# Designing a minibinder around a leucine and its strand

One leucine stands out at this site: it lies in a loop of the target, just before a strand, and six residues of the starting binder gather on it. The target is a peptidase C-terminal archaeal/bacterial domain-containing protein from Bacteroidota, and the binder is a 74-residue minibinder. Every structure here is computed, and every effect is read from how a structure prediction model rates the interface; nothing was measured, and whether any design really binds is unknown.

Target sequence: MLKNSFNLSITLLLLLGGLWSCEEVTDCLNGNYQNLEVVENTYTGRIEVTSRESDPGGDFYGNGDSGTYSFAWVNSHPTADVNFDITTPTGSVQMIIKDCQGVEVLNQTRSAGGNDTFSGVTRRGSAGTWLVSLIFTDFDGDGSYSLSPGD

Starting binder sequence: GEFLVVTPKGEVLKVAKTRKEAEKFTKEQYKIQAKVDKEMEEVYAKGLLPDGTPATKEAQERYQARLRKAARAQ

Here is the predicted structure of the unmutated complex.
């Protein structure tokens, strides 16, 4: 009885402490650095990244270009306000954003022929270093994007 | 362009200008993690950190982070 009560109390305190102890906005700790992946930026067109620590954004251009461009962004908030828009006769651009835990908080594609603008707020994730990926498919135009910490 | 070293969950650990630099960093992290894993064997077996406190999931993660930091300083 006494030993089981102590074990239960310790387990409950540790679980509660774990739930309540994640509040410093720092790099998310990944407790195990195994199966690391090297992600290559393969986009053959042009893209600007104005900041990796504040409000990133910039213009991008393609002349039938494809590939992926990913960058890290330090986001101090659990969401982001996202805008991106394109003008292109063909192809598409997909924006995928993952939080510091790898949770996908945005996945939006815009393409030629109508649905060419996105403005919105990501799903809630964990503040820290986020991974922003732009995936271009036969992109033959221009566009722009901006990100800022949300609420 | 750029080469990002990422964890399976998507955390960016390094941005490198060449694939060789990214691969070198990755190999270094594997060596560091192997040392950490060896240090953690007794912790996993006993359920206790070296100072005798309970090795909860959070405590293990903090201890591993300290071990990686110490290993990188060498």
């Amino acid at each position: 009885m006494l030993k089981n009560s102590f074990n239960l109390s310790i387990t409950l305190l540790l679980l509660l402490g774990g739930l309540w102890s994640c509040e410093e906005v720092t790099d998310c700790l990944n407790g195990n650095y195994q199966n690391l992946e090297v992600v290559e930026n393969t986009y053959t067109g042009r893209i600007e990244v104005t900041s990796r620590e504040s409000d990133p954004g910039g213009d991008f251009y393609g002349n039938g270009d494809s590939g992926t461009y990913s960058f890290a962004w330090v986001n101090s908030h659990p969401t982001a306000d996202v805008n991106f828009d394109i003008t292109t006769p063909t192809g598409s651009v997909q924006m995928i954003i993952k939080d510091c835990q790898g949770v996908e908080v945005l996945n939006q594609t815009r393409s030629a022929g109508g649905n060419d603008t996105f403005s919105g707020v990501t799903r809630r994730g964990s503040a820290g270093t986020w991974l922003v990926s732009l995936i271009f498919t036969d992109f033959d135009g221009d566009g722009s994007y901006s990100l800022s910490p949300g609420d | 362009g750029e080469f990002l070293v990422v964890t399976p969950k998507g955390e960016v650990l390094k941005v490198a200008k060449t694939r060789k630099e990214a691969e070198k960093f990755t190999k270094e992290q594997y060596k560091i993690q192997a040392k950490v894993d060896k240090e953690m064997e007794e912790v996993y077996a006993k359920g206790l950190l070296p100072d005798g406190t309970p090795a909860t999931k959070e405590a293990q993660e903090r201890y591993q982070a300290r071990l990686r930091k110490a290993a990188r300083a060498q």

That leucine is Leu36. The target's Glu37 and Val39 follow it and pair backbone to backbone with the binder's first strand. Nearby, the target offers a polar loop (Asn30 to Asn35), an apolar patch (Phe71, Ala72, Leu131) and a charged residue, Glu40. The binder runs as two strands, then two helices. Each round changes the template, the running best design.

## 1. First strand, loop and first helix

The replacements are Val5→Lys in the first strand, Lys9→Leu in the following loop and Thr26→Phe in helix 1. Together they underperform the template in silico, so it stays. In the template, Val5 and Thr26 both rest on the target's Leu36, while Lys9 lies against Gln101 and pairs its backbone with Gly102. The variant is not placed reliably, so its new contacts cannot be read. A charged lysine facing Leu36 is probably a poor match, but the three changes are not separated.

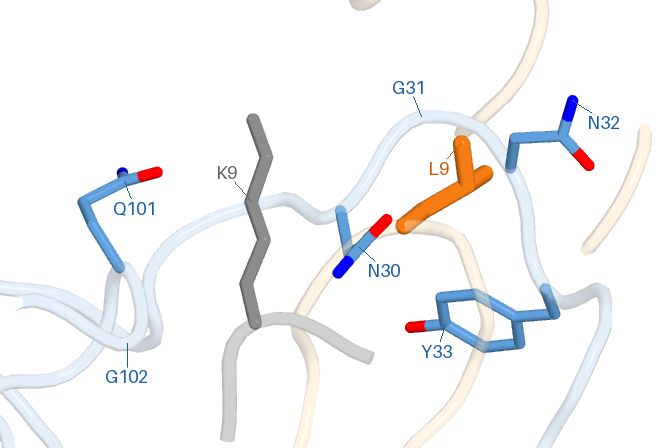
Lys9→Leu laid onto the earlier design's pose, with the old side chain gray, the new one orange and target residues including Tyr33, Gln101 and Gly102 blue. Each close-up shows one of several predicted models, with close polar atoms joined by dashes; the text goes by what most predictions agree on, which may be fewer bonds.

## 2. Two helix positions

Tyr30→Phe in helix 1 and Gln64→His in helix 2 are predicted to be harmful as a pair, and the template is kept. Tyr30 packs against the target's Gln34 and Leu36, and its side chain hydrogen-bonds to the backbone of Leu36. Gln64 has no lasting contact with the target. The model gives no dependable pose for the variant. Phenylalanine lacks tyrosine's hydroxyl and cannot make that hydrogen bond, which may explain the drop.

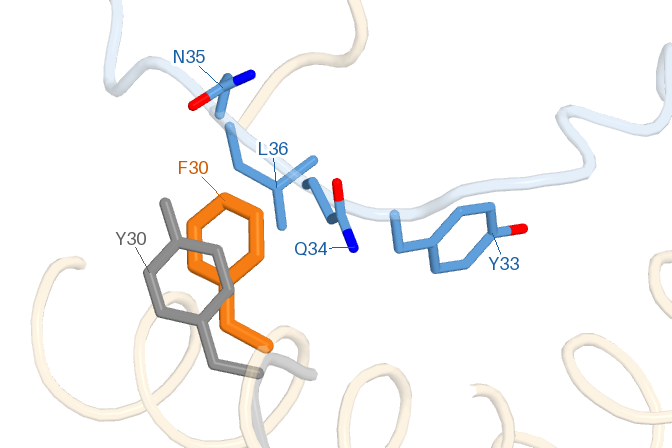
Tyr30→Phe laid onto the earlier design's pose, near the target's Gln34, Asn35 and Leu36.

## 3. One position on each helix

With Ala22→Phe in helix 1 and Arg68→Ile in helix 2, computed binding goes down, and the template does not change. Ala22 sits on the target's Val38. Arg68 lies against Tyr33, and its side chain hydrogen-bonds to the backbone of Gly31. What replaces these contacts is unclear, because the predicted placement is unreliable. Isoleucine has no polar group to restore the arginine's hydrogen bond, a likely part of the loss.

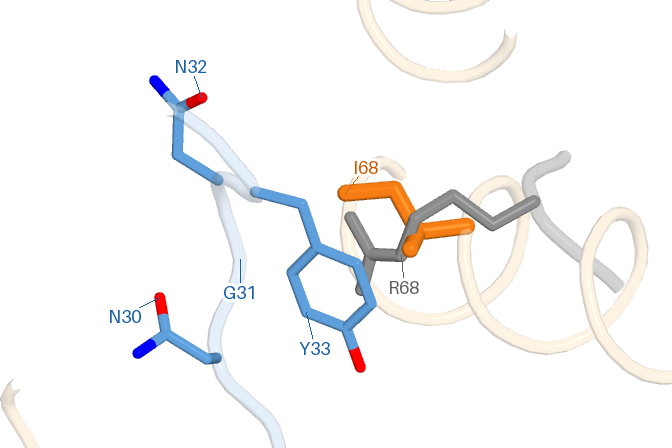
Arg68→Ile laid onto the earlier design's pose, near the target's Asn30, Gly31 and Tyr33.

## 4. First strand, loop and second helix

Val6→Lys in the first strand, Glu11→Lys in the loop and Glu61→Met in helix 2 are predicted to be harmless together, but bring no gain; the template stays. Lys6 keeps the backbone pairing with the target's Glu37 and still packs on Val39. Lys11, replacing a glutamate with only glancing contacts, hydrogen-bonds through its side chain to the backbone of Cys28 and Leu29. Met61 newly rests on Asn30. The surviving strand pairing probably helps position 6 tolerate the lysine.

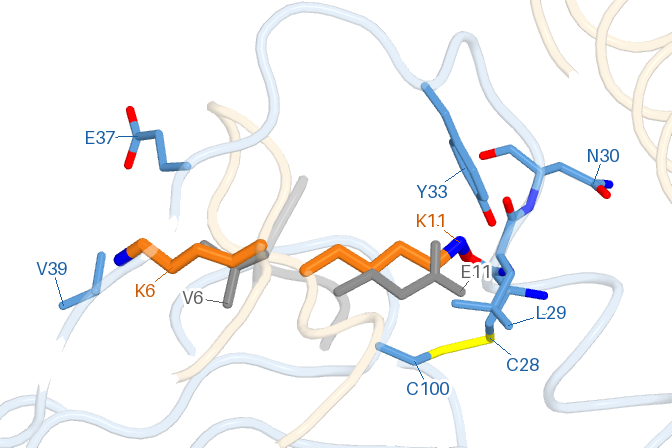
Glu11→Lys and Val6→Lys, near the target's Cys28, Leu29, Glu37 and Val39.

## 5. First strand and both helices

Val6→Ala in the first strand, Tyr30→Glu in helix 1 and Gln64→Arg in helix 2 weaken the modelled interaction, leaving the template in place. Val6 had packed on the target's Glu37 and Val39, and Tyr30 on Gln34 and Leu36; Gln64 again contributed no steady contact. The variant's own contacts are too uncertain to describe. An acidic side chain beside apolar Leu36 is a plausible problem, though alanine's smaller surface at position 6 could matter too.

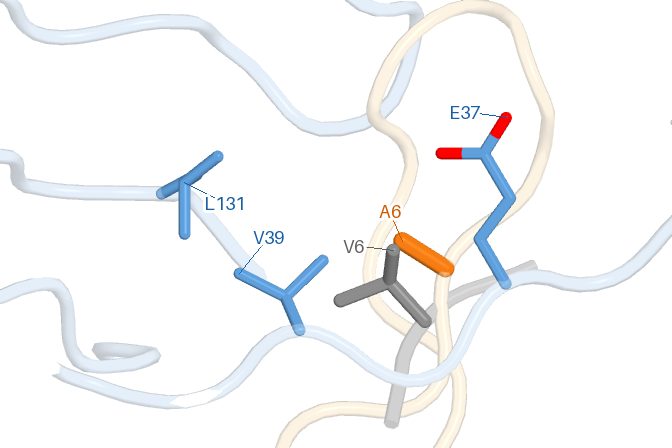
Val6→Ala, near the target's Glu37, Val39 and Leu131.

## 6. The first residue and helix 1

Gly1→Gln at the start of the chain and Arg19→Lys in helix 1 outperform the template in silico by a large margin and become the new template. Lys19 keeps the salt bridge that Arg19 made with the target's Glu40, as its positive charge allows. Gln1, like Gly1, makes only slight contact. Elsewhere, Lys9 gains a hydrogen bond from its backbone to Lys98, and Glu11 settles on Leu29 and Gln101, while Glu2 loses hydrogen bonds to Asn41 and Tyr69. These contacts do not explain so large a gain.

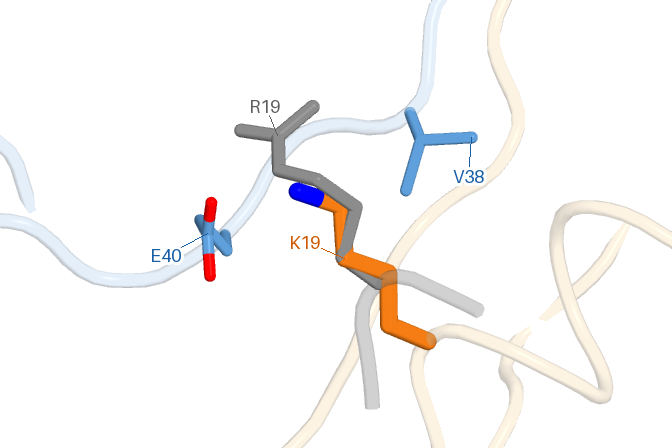
Arg19→Lys, near the target's Val38 and Glu40.

## 7. First strand and loop

Phe3→Tyr in the first strand and Glu11→Ile in the loop leave computed binding about level, so the template is retained. Tyr3 packs on the target's Val38 and Glu40 just as Phe3 did, plausibly because both are aromatic. Ile11 keeps Gln101 but exchanges Leu29 for Cys100, and the binder's Leu13 also moves off Leu29.

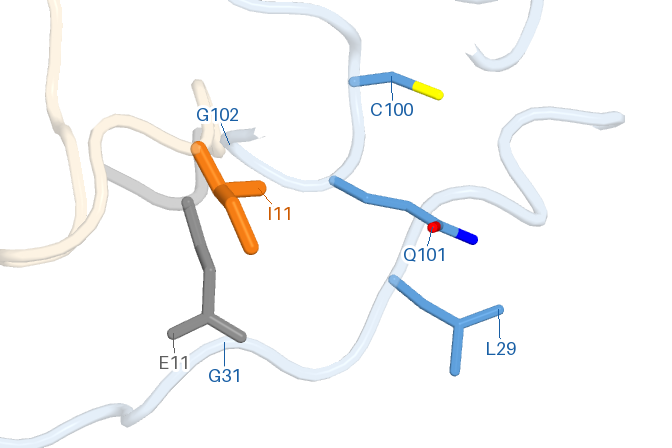
Glu11→Ile, with the old binder laid onto the new pose, near the target's Leu29, Cys100 and Gln101.

## 8. Two loop positions and helix 2

Replacing Pro8→Glu and Glu11→Val in the loop, and Arg62→Ser in helix 2, makes no real difference to the prediction; the template carries on. Glu8 still packs on the target's Asn35 and adds a hydrogen bond to it. Val11 exchanges Leu29 for Cys100, while position 62 has no steady contact before or after. Thr7 gains Tyr33 as Gln29 loses it. The gains and losses may simply offset each other.

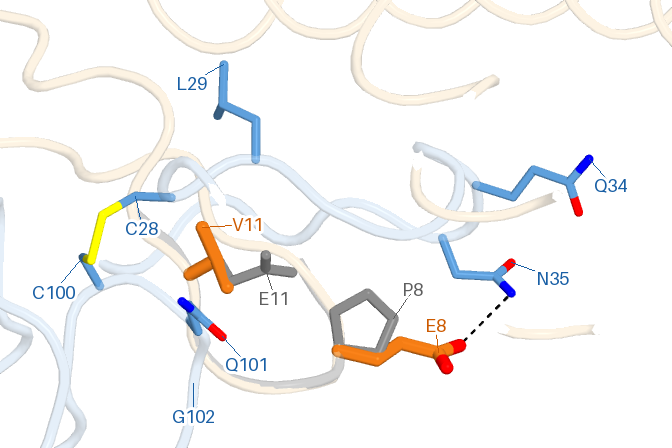
Glu11→Val and Pro8→Glu, near the target's Leu29, Asn35, Cys100 and Gln101.

## 9. Both strands

Leu4→Pro in the first strand, with Leu13→Phe and Val15→Leu in the second, is expected to hurt badly, and the template stands. Pro4 retains the backbone pairing with the target's Val39 but leaves Ser70 and Phe71. Phe13 still touches Leu29 and Tyr33 but not Leu36, which Tyr30 also leaves. Leu15 gains Ala72. Lost apolar contact at Phe71 and Leu36 is a reasonable explanation, without showing which replacement matters most.

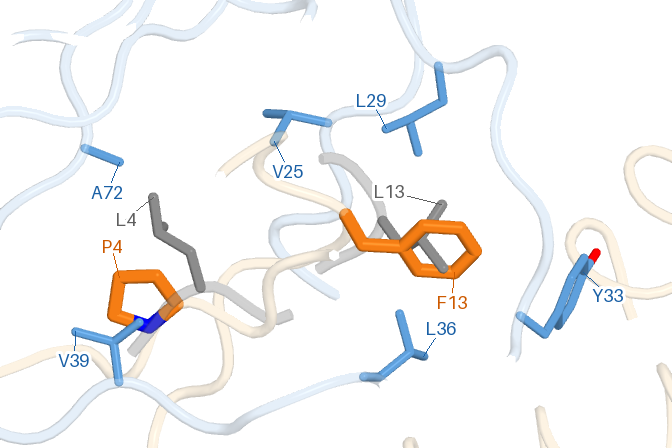
Leu4→Pro and Leu13→Phe, with the old binder laid onto the new pose, near the target's Tyr33, Leu36 and Val39.

## 10. First strand, loop and helix 1

Val6→Ile in the first strand, Glu11→Ser in the loop and Tyr30→His in helix 1 are predicted to be helpful together, and they form the new template. Ile6 keeps the pairing with the target's Glu37 and the packing on Val39. Ser11 hydrogen-bonds to Asn30 and to the backbone of Cys100. His30 stays on Gln34 and Leu36, adds Asn35, and hydrogen-bonds to the backbone of Asn35 and Leu36. The added polar contacts may underlie the gain, but no single replacement can claim it.

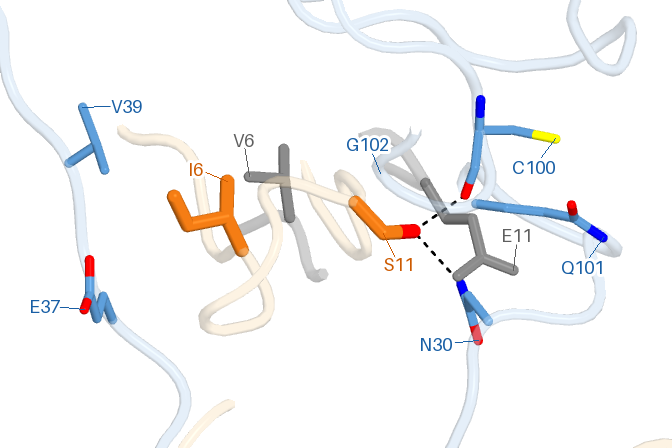
Glu11→Ser and Val6→Ile, with the old binder laid onto the new pose, near the target's Asn30, Val39 and Cys100.

## 11. One position on each helix, again

Lys19→Tyr in helix 1 and Glu61→Leu in helix 2 make the modelled interaction stronger, and the pair is carried forward as the template. Tyr19 gives up the salt bridge with the target's Glu40 and packs on Val38 instead. Leu61 stays on Leu29, where Glu61 had been. Both replacements set a less polar side chain against an apolar target residue, a likely reason for the improvement.

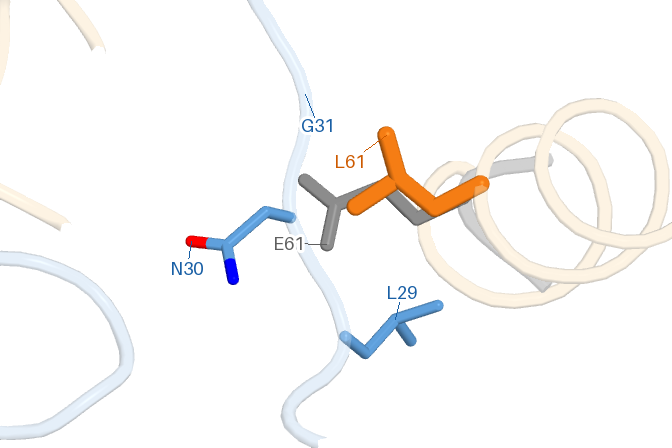
Glu61→Leu, near the target's Leu29, Asn30 and Gly31.

## 12. Loop and both helices

Val12→Ile in the loop, Asp37→Ser in helix 1 and Arg68→Lys in helix 2 are predicted to be strongly harmful, so the template holds. Ile12 touches the same target residues as Val12: Ala72, Thr129 and Leu131. Ser37 loses the hydrogen bond to Gln34, and Lys68 loses both Tyr33 and the hydrogen bond to the backbone of Asn30. Those lost polar contacts may contribute, but the whole pose also shifts, which blurs the cause.

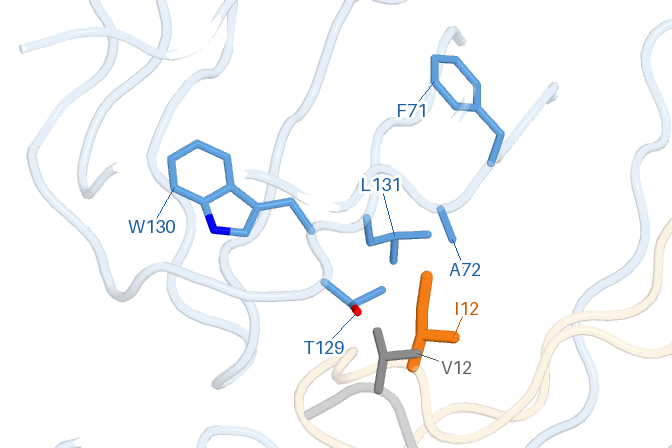
Val12→Ile, with the old binder laid onto the new pose, near the target's Ala72, Thr129 and Leu131.

## 13. Loop, second strand and helix 1

For Ser11→Ala in the loop, Lys14→Leu in the second strand and Gln33→Phe in helix 1, computed binding goes down sharply; the template remains. Ser11 had hydrogen-bonded to the target's Asn30 and to the backbone of Cys100, Gln101 and Gly102, and Ala11 only packs on Gln101. Leu14 exchanges a hydrogen bond to the backbone of Ser21 for packing on Cys22 and Glu24. Phe33 keeps Tyr33 and Gln34 and adds Asn32. Alanine's side chain cannot hydrogen-bond, so position 11 is a likely contributor.

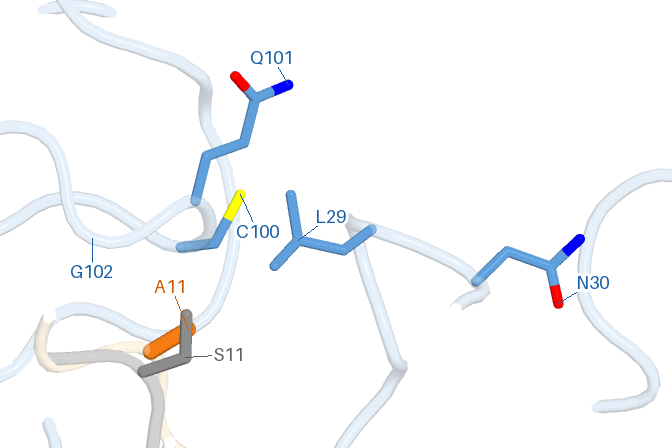
Ser11→Ala, near the target's Asn30, Cys100, Gln101 and Gly102.

## 14. The first residue and helix 1, again

Gln1→Arg at the chain start and His30→Asp in helix 1 are expected to hurt, and the template is unchanged. Arg1 only brushes the target's Glu40 and Asn41, where Gln1 had packed on Asn41. Asp30 has no steady contact, whereas His30 packed on Gln34 and Leu36 and hydrogen-bonded to the backbone of both. Aspartate's shorter side chain may fail to reach them.

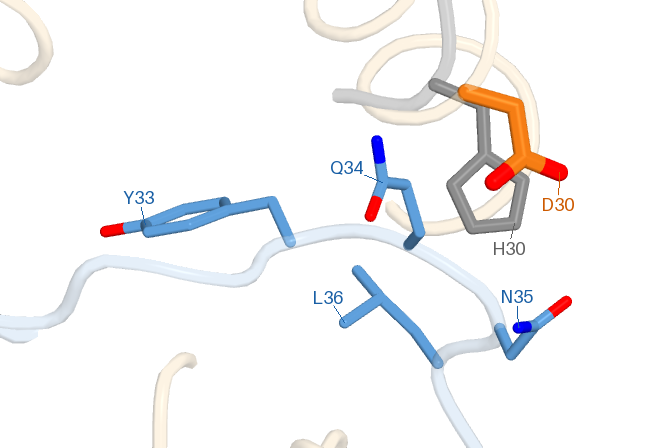
His30→Asp, near the target's Gln34, Asn35 and Leu36.

## 15. First strand and loop, again

Leu4→Tyr and Ile6→Ser in the first strand, with Ser11→Lys in the loop, underperform by a wide margin in silico, and the template survives. Leu4 had packed on the target's Ser70 and Phe71, Ile6 on Glu37 and Val39, and Ser11 had held its hydrogen bonds to Asn30 and the Cys100 to Gly102 backbone. The model settles on no trustworthy arrangement for the variant, so the contacts cannot say which change does the damage.

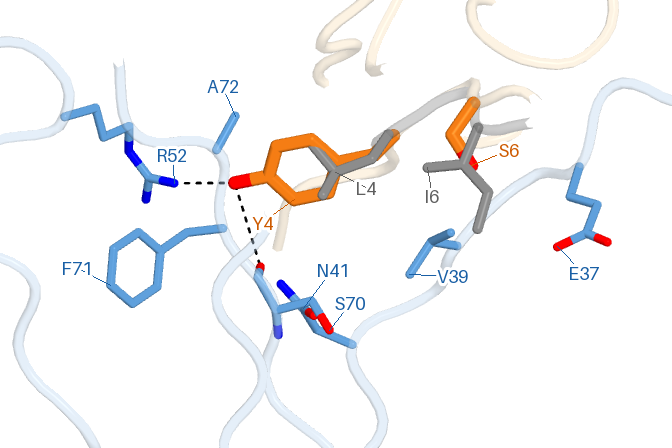
Leu4→Tyr and Ile6→Ser, near the target's Glu37, Val39, Ser70 and Phe71.

## 16. First strand and helix 1

Leu4→Ile in the first strand and Gln33→Ile in helix 1 make the modelled interaction much weaker, and the template stays as it was. Locally, little is lost: Ile4 keeps the pairing with the target's Val39 and the packing on Ser70 and Phe71, and adds Leu131, while Ile33 keeps Tyr33 and Gln34. The pose shifts, however, and Ser11 loses its hydrogen bond to Asn30 and Leu13 its backbone pairing with Val25. Contacts at the two edited positions do not explain the result.

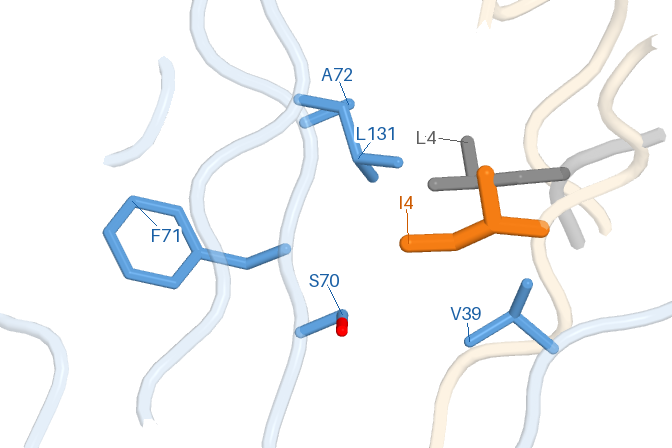
Leu4→Ile, near the target's Val39, Ser70, Phe71 and Leu131.

## The best design

The best design is the template set in round 11. It differs from the start by Gly1→Gln, Val6→Ile, Glu11→Ser, Arg19→Tyr, Tyr30→His and Glu61→Leu, and its computed binding is far stronger than the starting design's.

Final binder sequence: QEFLVITPKGSVLKVAKTYKEAEKFTKEQHKIQAKVDKEMEEVYAKGLLPDGTPATKEAQLRYQARLRKAARAQ

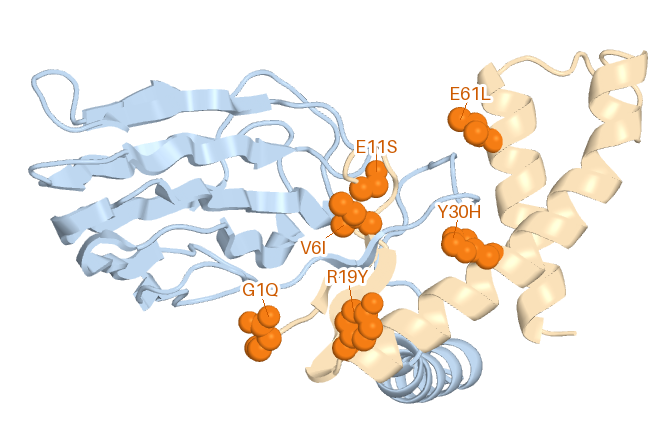
The whole final complex, with the target pale blue, the binder pale orange and the side chains that differ from the start as orange spheres.

## What this target wants from a binder

The predictions favor a first strand that pairs with the target's Glu37 and Val39 and carries apolar side chains. Leucine at position 4 is the safest choice: proline, tyrosine and isoleucine all appear in sharply losing rounds, though always with partners. Valine at position 5 suits Leu36. Isoleucine is favored at position 6, where lysine was tolerated but alanine and serine came in losing groups.

At position 30, the predictions favor a side chain that both packs on Leu36 and hydrogen-bonds to the loop backbone, as histidine and tyrosine do. Phenylalanine, glutamate and aspartate all came in losing rounds. The phenylalanine case is the clearest, since its partner changed a residue with no steady contact.

Position 11 favors a small polar side chain. Serine arrived in a winning group, and replacing it with alanine or lysine coincided with large losses, although glutamate, lysine, isoleucine and valine had been interchangeable earlier. Arginine at 68 looks worth keeping beside Tyr33, since isoleucine and lysine both came in losing rounds. Glutamine at 33 and aspartate at 37 also look best left alone, on thinner evidence.

On the helices, tyrosine at 19 against Val38 and leucine at 61 against Leu29 are favored as a pair. The things to avoid are acidic side chains facing Leu36, the loss of polar contacts to the Asn30 and Cys100 loops, and changes that shift the pose, even when local contacts seem intact.